Client: Which surface of the target does this binder cover?

Consultant: The target is translation initiation factor IF-1 from Helicobacter acinonychis. The binder, a nanobody, covers an acidic stretch near its N-terminus, hydrophobic side chains on neighbouring strands, and the adjoining loops. All structures and outcomes here come from computational predictions judged at the interface, not from measurements.

Client: Here is the target: MARDDVIEVDGKVIEALPNATFKVELDNKHVVLCRISGKMRMHYIRIALGDRVKLELTPYSLDRGRITFRYK

And the starting binder: QWQLVESGGGLVQAGGSLRLSCTASGFTFSNYTLGWYRQTAGNEREWVALIRDPTFALYADSVKGRFTISRDNAKNTVYLQMNSLKPEDTAVYYCTASREPTPEGERKRYWGQGTPVTVSS

Modelled complex:
């Protein structure tokens, strides 16, 4: 993925869905539908309601993203 | 033939303001995510602000609270209001329009030629 196709933002998990899918609310209150990254799956990182996370979005669609990091 | 044309760049002292504009021809902005990127010498282009609709805008941390993106679909124009400018905001600013792929179609992304902004101390 080219670097100008990667948009990094922070958010809070507000809903857990099947298949490691989550709704994440951004600071501006918009909700992004996210899946965890393959790297996080390989390391068995668990995401729970209320967690703060870092997302990657693309400029092609801001409504979907990928969780790449869980903050403490 | 499509075209994105930026305007409004220039030289400004630190603490000052500039308003960038970008107008499309040959296509309409409806259903596009609009944005501004910037590039300094020796670095990759970085995103600055993106807007999906008037209520959904994102900003890079380095510009939050100082820059405002807006769009006027009737004029086929996207704006970037840049306030409290700093020397580190010096860059060539590019507008972009991006569209999600359809089931049978490809994603689209258009770039302008860029407008230089210099912020002097």
């Amino acid at each position: 993925m080219a670097r100008d196709d990667v948009i990094e933002v922070d958010g809070k998990v507000i809903e857990a869905l099947p298949n490691a899918t989550f709704k994440v609310e951004l600071d501006n209150k918009h909700v992004v539908l996210c899946r965890i990254s393959g790297k996080m799956r390989m390391h068995y990182i668990r995401i729970a309601l209320g967690d703060r996370v870092k997302l990657e979005l693309t400029p092609y669609s801001l409504d979907r993203g990928r969780i790449t990091f869980r903050y403490k | 033939q499509w075209q994105l044309v930026e305007s409004g760049g220039g030289l400004v002292q630190a603490g000052g303001s500039l308003r960038l504009s970008c107008t499309a021809s040959g296509f309409t902005f409806s259903n596009y995510t609009l944005g501004w990127y910037r590039q300094t010498a020796g670095n990759e282009r970085e995103w600055v602000a993106l807007i999906r609709d008037p209520t959904f805008a994102l900003y890079a941390d380095s510009v939050k609270g100082r820059f405002t993106i807006s769009r006027d679909n009737a004029k086929n124009t996207v704006y970037l209001q840049m306030n409290s400018l700093k020397p580190e905001d010096t860059a060539v600013y590019y507008c972009t329009a991006s569209r999600e792929p359809t089931p049978e179609g490809e994603r689209k992304r258009y770039w302008g030629q860029g407008t230089p902004v210099t912020v002097s101390s």

Consultant: Numbering runs sequentially along each chain, without an antibody scheme. Each step mutates the baseline, the best binder so far.

Client: Are T33N and F56W harmful or helpful to the complex?

Consultant: Neither; the prediction is roughly neutral, so the baseline stays. In CDR1, Asn33 keeps threonine's hydrogen bond to the target's Pro59 backbone and adds one to Tyr60's, but stops packing against Pro59. In CDR2, Trp56 covers target Leu26, His30 and Leu62 as phenylalanine does, adding a hydrogen bond to His30.

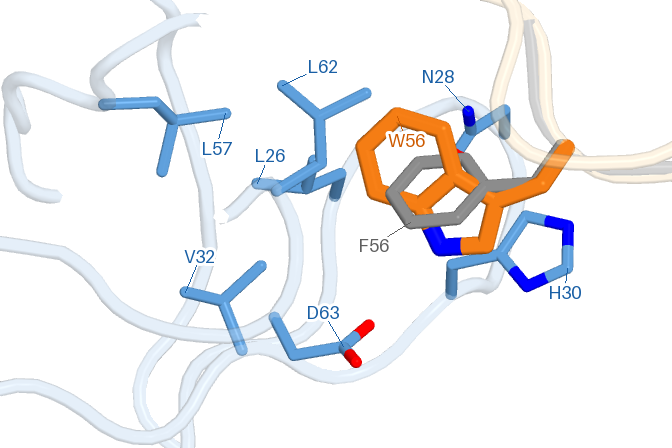
F56W, with the old side chain gray, the new one orange, and target residues including Leu26, His30 and Leu62 blue. The close-ups each come from a single predicted structure, whose polar contacts are dashed; the discussion ignores those that don't recur across predictions.

Client: After R107I and R109M, does the nanobody bind more or less avidly?

Consultant: Slightly less avidly, the model suggests, so neither is kept. In CDR3, position 107 still lies against target Tyr60. Met109 touches target Asp4 and Pro59 but lacks arginine's salt bridge to Asp5 and hydrogen bond to the Asp4 backbone, which may explain the dip.

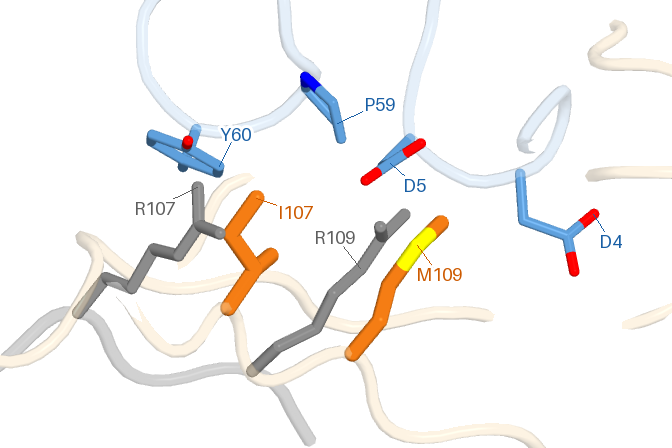
R109M and R107I beside target Asp4, Asp5, Pro59 and Tyr60.

Client: What would you anticipate from F56W with S98A?

Consultant: A predicted improvement, and both enter the baseline. Trp56 rests against target His30 and Leu62, while Ala98 keeps serine's contacts with target Pro59 and Tyr60. Shedding a hydroxyl may suit those rings, though neither mutation is tested alone.

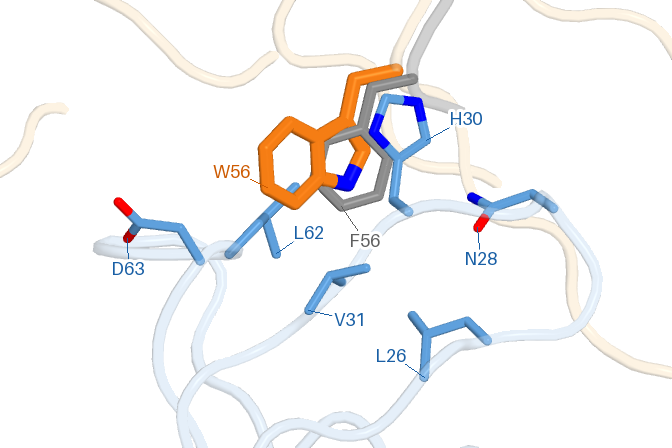
F56W near target Leu26, His30 and Leu62.

Client: Do L50N, W56H and A98Q harm or help?

Consultant: They are predicted to harm greatly and are dropped. In the baseline these positions meet target Ile7, His30, Leu62, Pro59 and Tyr60. The mutant cannot be placed reliably, so I can only infer that more polar side chains suit this largely hydrophobic surface poorly.

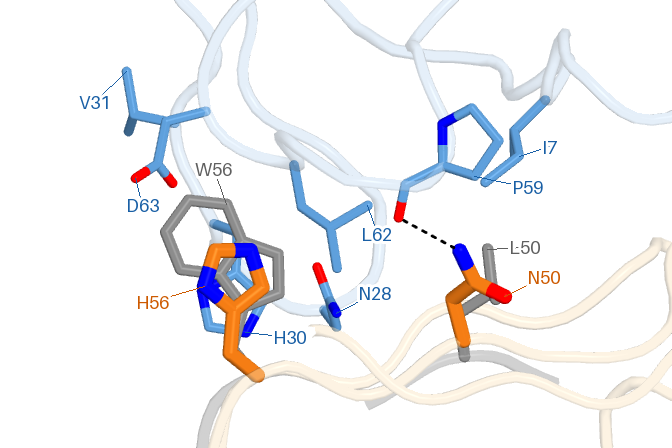
W56H and L50N with target Ile7, His30, Pro59 and Leu62.

Client: Is binding more or less avid after T33N and R107K?

Consultant: Slightly more avid, by prediction, and both carry forward. Asn33's amide bonds to the target backbone at Pro59 and Tyr60, where threonine reaches only Pro59. Lys107 lies against Tyr60 as arginine does. The extra bond may contribute, although T33N also belongs to the neutral first step.

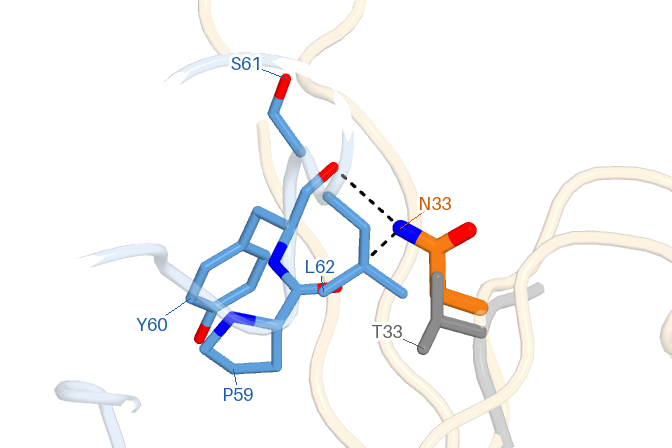
T33N beside target Pro59, Tyr60, Ser61 and Leu62.

Client: What outcome would you expect from R52S, R99T and T102K?

Consultant: A computed improvement, making this the baseline. The contacts don't explain it. Ser52 gives up arginine's salt bridge to target Asp63 and only grazes Leu62, position 99 still just brushes target Tyr60, and Lys102 brings a positive charge near the target's positive Arg64.

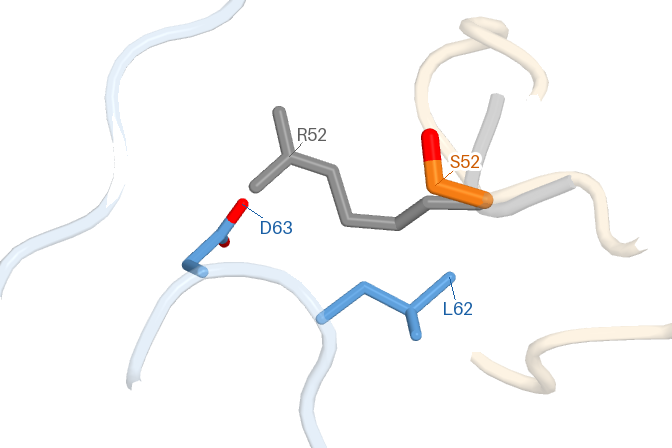
R52S beside target Leu62 and Asp63.

Client: Are W56S, L58I and R109Q harmful or helpful?

Consultant: Very harmful in the model; the baseline stands. Ser56 keeps a hydrogen bond to target His30 but loses tryptophan's broad packing, and position 58 remains marginal. Gln109 hydrogen-bonds to target Asp5 and Tyr60, but forfeits the salt bridge and its hold on Asp4. Binder Tyr37 loses Asp4 too, so the damage may have several sources.

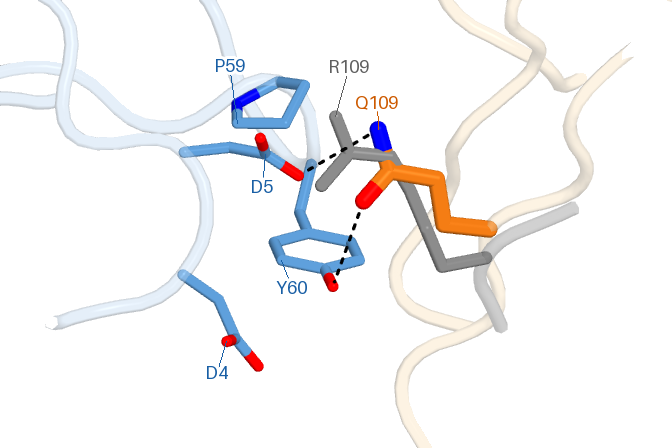
R109Q with target Asp4, Asp5, Pro59 and Tyr60.

Client: After P103E and K108I, does it bind more or less avidly?

Consultant: Apparently neither; predicted binding is unchanged, and the pair is set aside. Position 103 has no stable target contact either way, and 108 only skims target Tyr60.

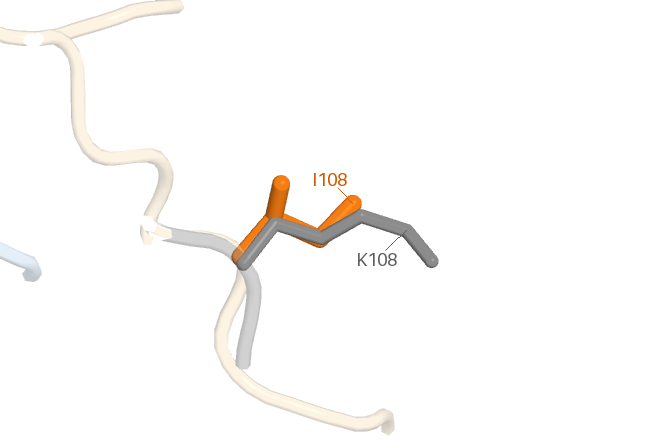
K108I, with no target residue close enough to draw.

Client: And if you tried K108W with R109V?

Consultant: I would expect a steep decline, so neither stays. Trp108 gains packing against target Tyr60, but the short Val109 retains only Tyr60, losing arginine's links to Asp4, Asp5 and Pro59. Binder Tyr37 shifts from target Asp4 to Asp5, suggesting that the acidic stretch sits differently.

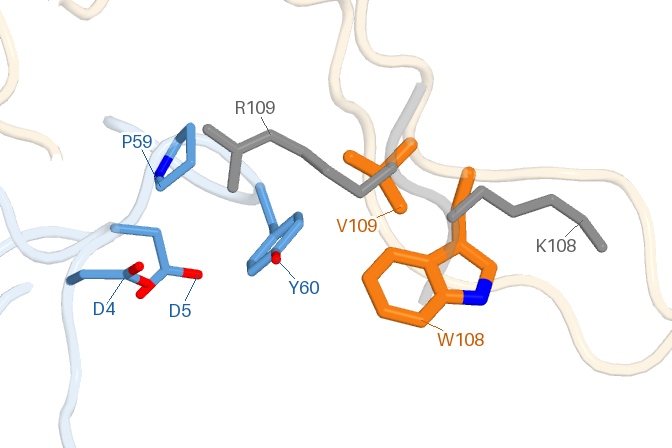
R109V and K108W near target Asp4, Asp5, Pro59 and Tyr60.

Client: Do W56Y and R109I harm or help the complex?

Consultant: Neither; they compute as about neutral, leaving the baseline alone. Tyr56 covers the same target patch as tryptophan, hydrogen-bonding to the Leu62 backbone instead of His30. Ile109 loses arginine's polar bonds but packs against target Asp4, Pro59 and Tyr60. The salt bridge thus seems dispensable in this pairing, perhaps because contact with Asp4 survives.

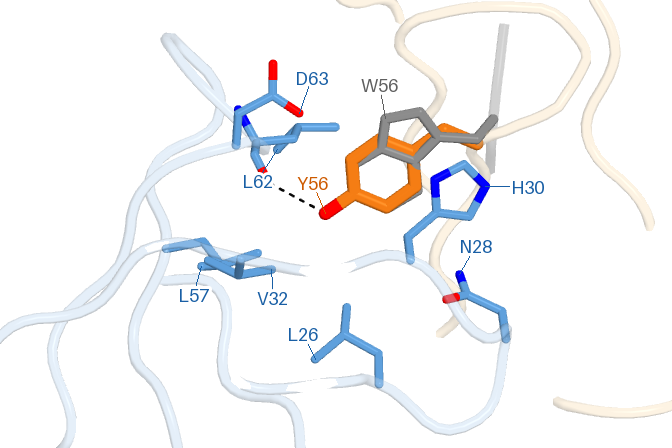
W56Y among target Leu26, His30 and Leu62.

Client: Do W56A and L58I make binding more or less avid?

Consultant: Less avid, as modelled, and both are dropped. Ala56 touches only target His30, losing the hydrogen bond and the packing against Leu26 and Leu62. Ile58 now meets those two leucines more closely, but apparently cannot replace the missing ring.

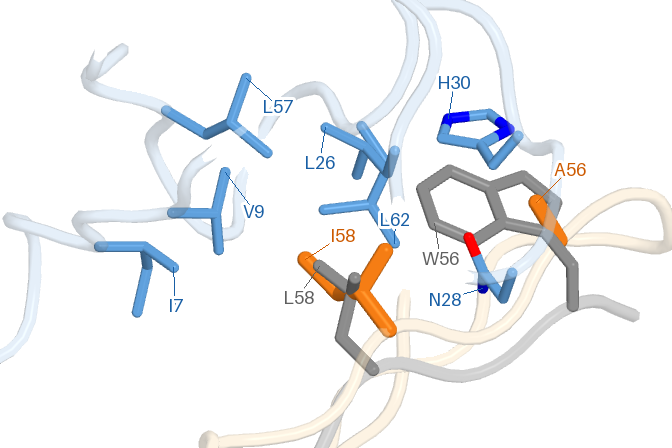
L58I and W56A with target Leu26, His30 and Leu62.

Client: What would you anticipate from L58I, T99I and K102P?

Consultant: Essentially no predicted change, so the baseline holds. Positions 58 and 99 keep their faint contacts. Pro102 removes the like charge near target Arg64, and binder Glu100 forms a salt bridge with that arginine, without evident benefit. Since L58I is tolerated here, W56A looks the likelier cause of the previous decline.

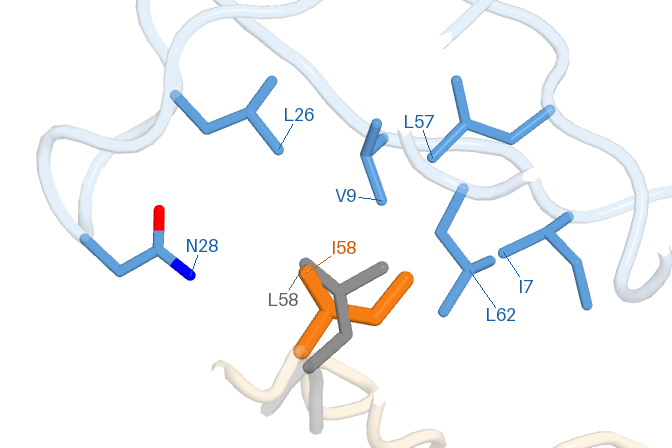
L58I near target Ile7, Val9, Leu26 and Leu62.

Client: Are L50M, T99V and R109Y harmful or helpful?

Consultant: Strongly harmful, by prediction; none is kept. Met50 retains target Ile7 but trades Leu62 for Pro59, and Val99 stays peripheral. Tyr109 hydrogen-bonds to target Asp5 and packs widely, yet both it and binder Tyr37 lose Asp4. New contacts evidently need not compensate for displaced ones.

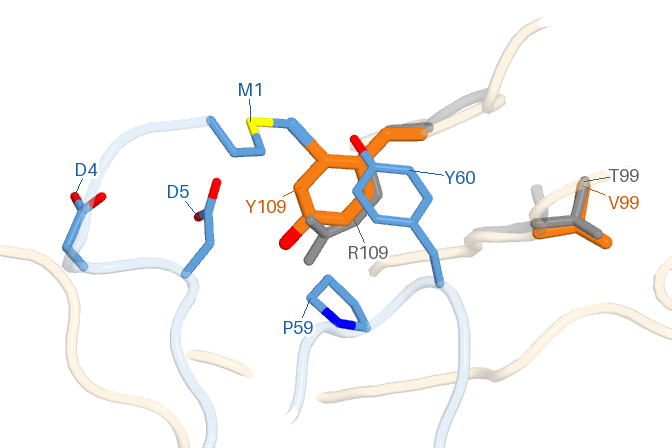
R109Y and T99V with target Met1, Asp4, Asp5, Pro59 and Tyr60.

Client: After L34M and R109Q, is binding more or less avid?

Consultant: Far less avid in the prediction, so the baseline remains. Position 34 has no steady contact before or after, while Gln109 holds target Tyr60 but loses Asp4, Asp5 and Pro59. That points toward R109Q, although Met34 could affect the nanobody's own fold.

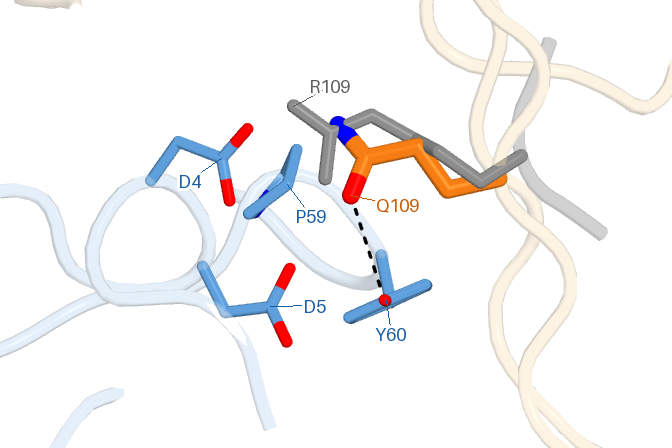
R109Q beside target Asp4, Asp5, Pro59 and Tyr60.

Client: What would you expect of P54K, T99I and K108I?

Consultant: A slight computed improvement, and all three join the baseline. Position 54 makes no stable contact, and 99 and 108 still only brush target Tyr60. Binder Lys102 no longer sits near target Arg64, but that also happens in neutral steps, so the contacts offer no clear reason.

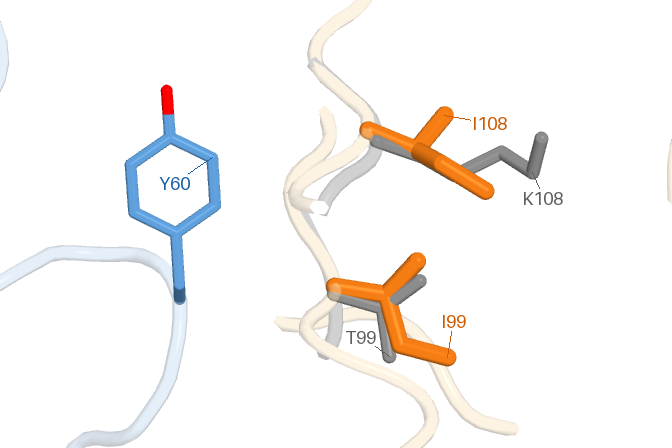
T99I and K108I near target Tyr60.

Client: Do A57P, L58I and I99T harm or help?

Consultant: Neither; the model rates them about even, and they are left out. Pro57 preserves alanine's backbone hydrogen bond to target Asn28, and positions 58 and 99 touch the target as lightly as before.

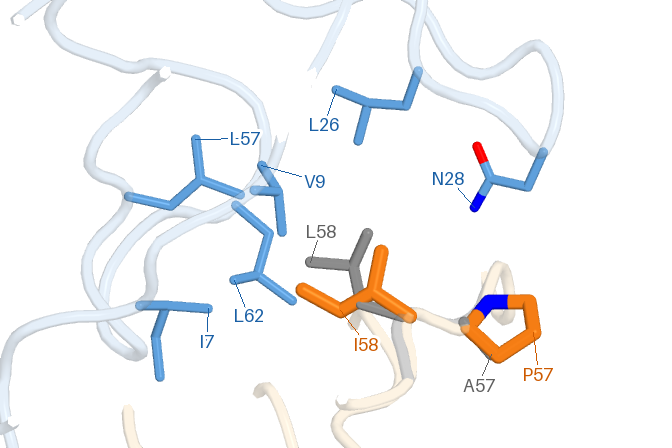
L58I and A57P with target Leu26, Asn28 and Leu62.

Client: With L50Y and L58F, does it bind more or less avidly?

Consultant: Less avidly, the prediction says, so both are discarded. Tyr50 keeps target Ile7 but swaps Leu62 for Pro59, while Phe58 presses against target Leu26, His30, Leu57 and Leu62. Binder Trp56 loses its His30 hydrogen bond and Leu62 packing, and binder Asn33 its bond to Tyr60. The added rings may crowd their neighbours out of place.

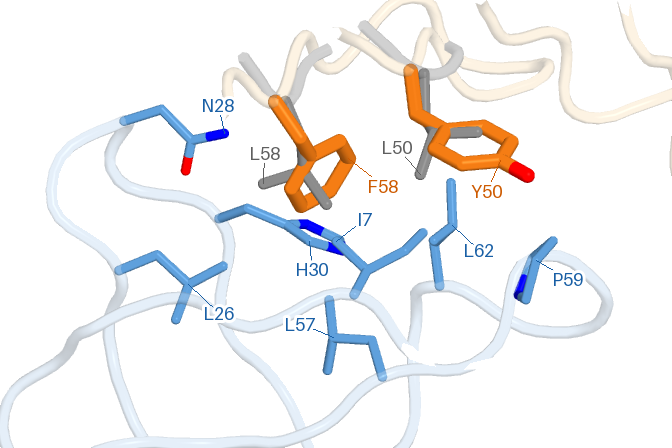
L58F and L50Y among target Ile7, Leu26, His30, Pro59 and Leu62.

Client: If you tried P103R and I108Y, what would you anticipate?

Consultant: Essentially no change in predicted binding, and none to the baseline. Arg103 loses proline's glancing contact with target Arg64, and Tyr108, despite its size, only grazes target Tyr60 as isoleucine does.

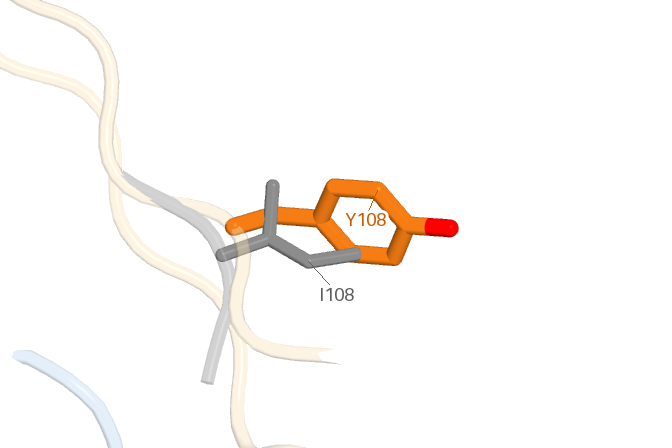
I108Y, with no target residue near enough to show.

Client: Are W56A, I99M and K107P harmful or helpful?

Consultant: Harmful, as computed, so they are not adopted. Met99 still brushes target Tyr60, and Pro107 still rests against it. Ala56 loses the hydrogen bond to target His30 and the packing against Leu62, a plausible cause, though binder Arg45 also loses its salt bridge to target Asp4.

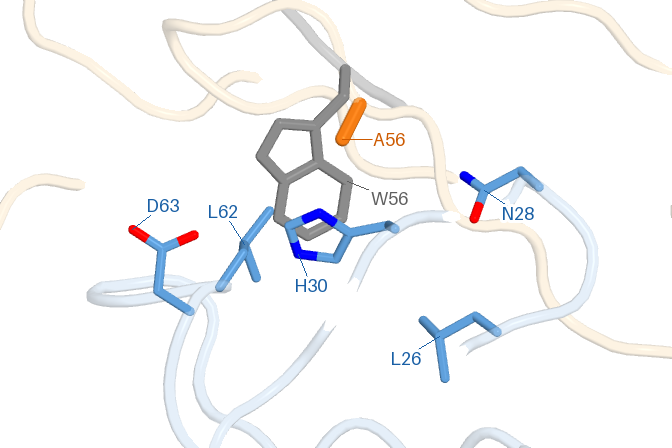
W56A beside target Leu26, His30 and Leu62.

Client: Which design comes out best overall?

Consultant: The baseline from step fifteen, carrying T33N, R52S, P54K, F56W, S98A, R99I, T102K, R107K and K108I. It is predicted to bind far better than the start, with a confidently modelled interface. Its sequence is: QWQLVESGGGLVQAGGSLRLSCTASGFTFSNYNLGWYRQTAGNEREWVALISDKTWALYADSVKGRFTISRDNAKNTVYLQMNSLKPEDTAVYYCTAAIEPKPEGEKIRYWGQGTPVTVSS

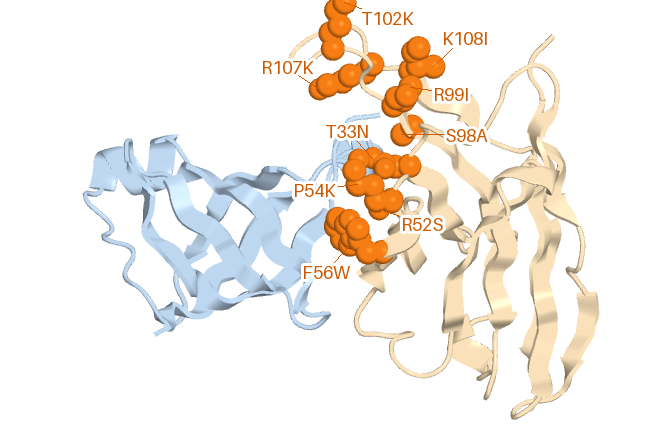
The final complex, with the target pale blue, the binder pale orange, and side chains that differ from the start as orange spheres.

Client: So what does this target want from a binder?

Consultant: The predictions favor a large aromatic at binder position 56, over target His30 and Leu62. Tryptophan or tyrosine serves, whereas every combination with alanine, serine or histidine there fares worse. Nearby, they favor Leu50 against target Ile7 and Leu62, and leucine or isoleucine at 58; avoid enlarging both to aromatics.

Around target Pro59 and Tyr60, the favored design uses Asn33 for backbone hydrogen bonds, with a small Ala98 and Lys107 for packing. These arrive alongside other mutations, so individual credit is uncertain. Binder positions 99, 103 and 108 hardly engage the target and appear more permissive.

At the target's N-terminus, the nanobody's framework residues Tyr37, Arg45 and Trp111 gather around Asp4, while its Glu44 pairs with target Arg3. The predictions favor arginine at binder position 109, linking target Asp4 and Asp5 to Pro59 and Tyr60. Designs with isoleucine or methionine there still reach Asp4 and lose little or nothing. Avoid glutamine, valine and tyrosine, which let go of Asp4 and accompany large predicted losses.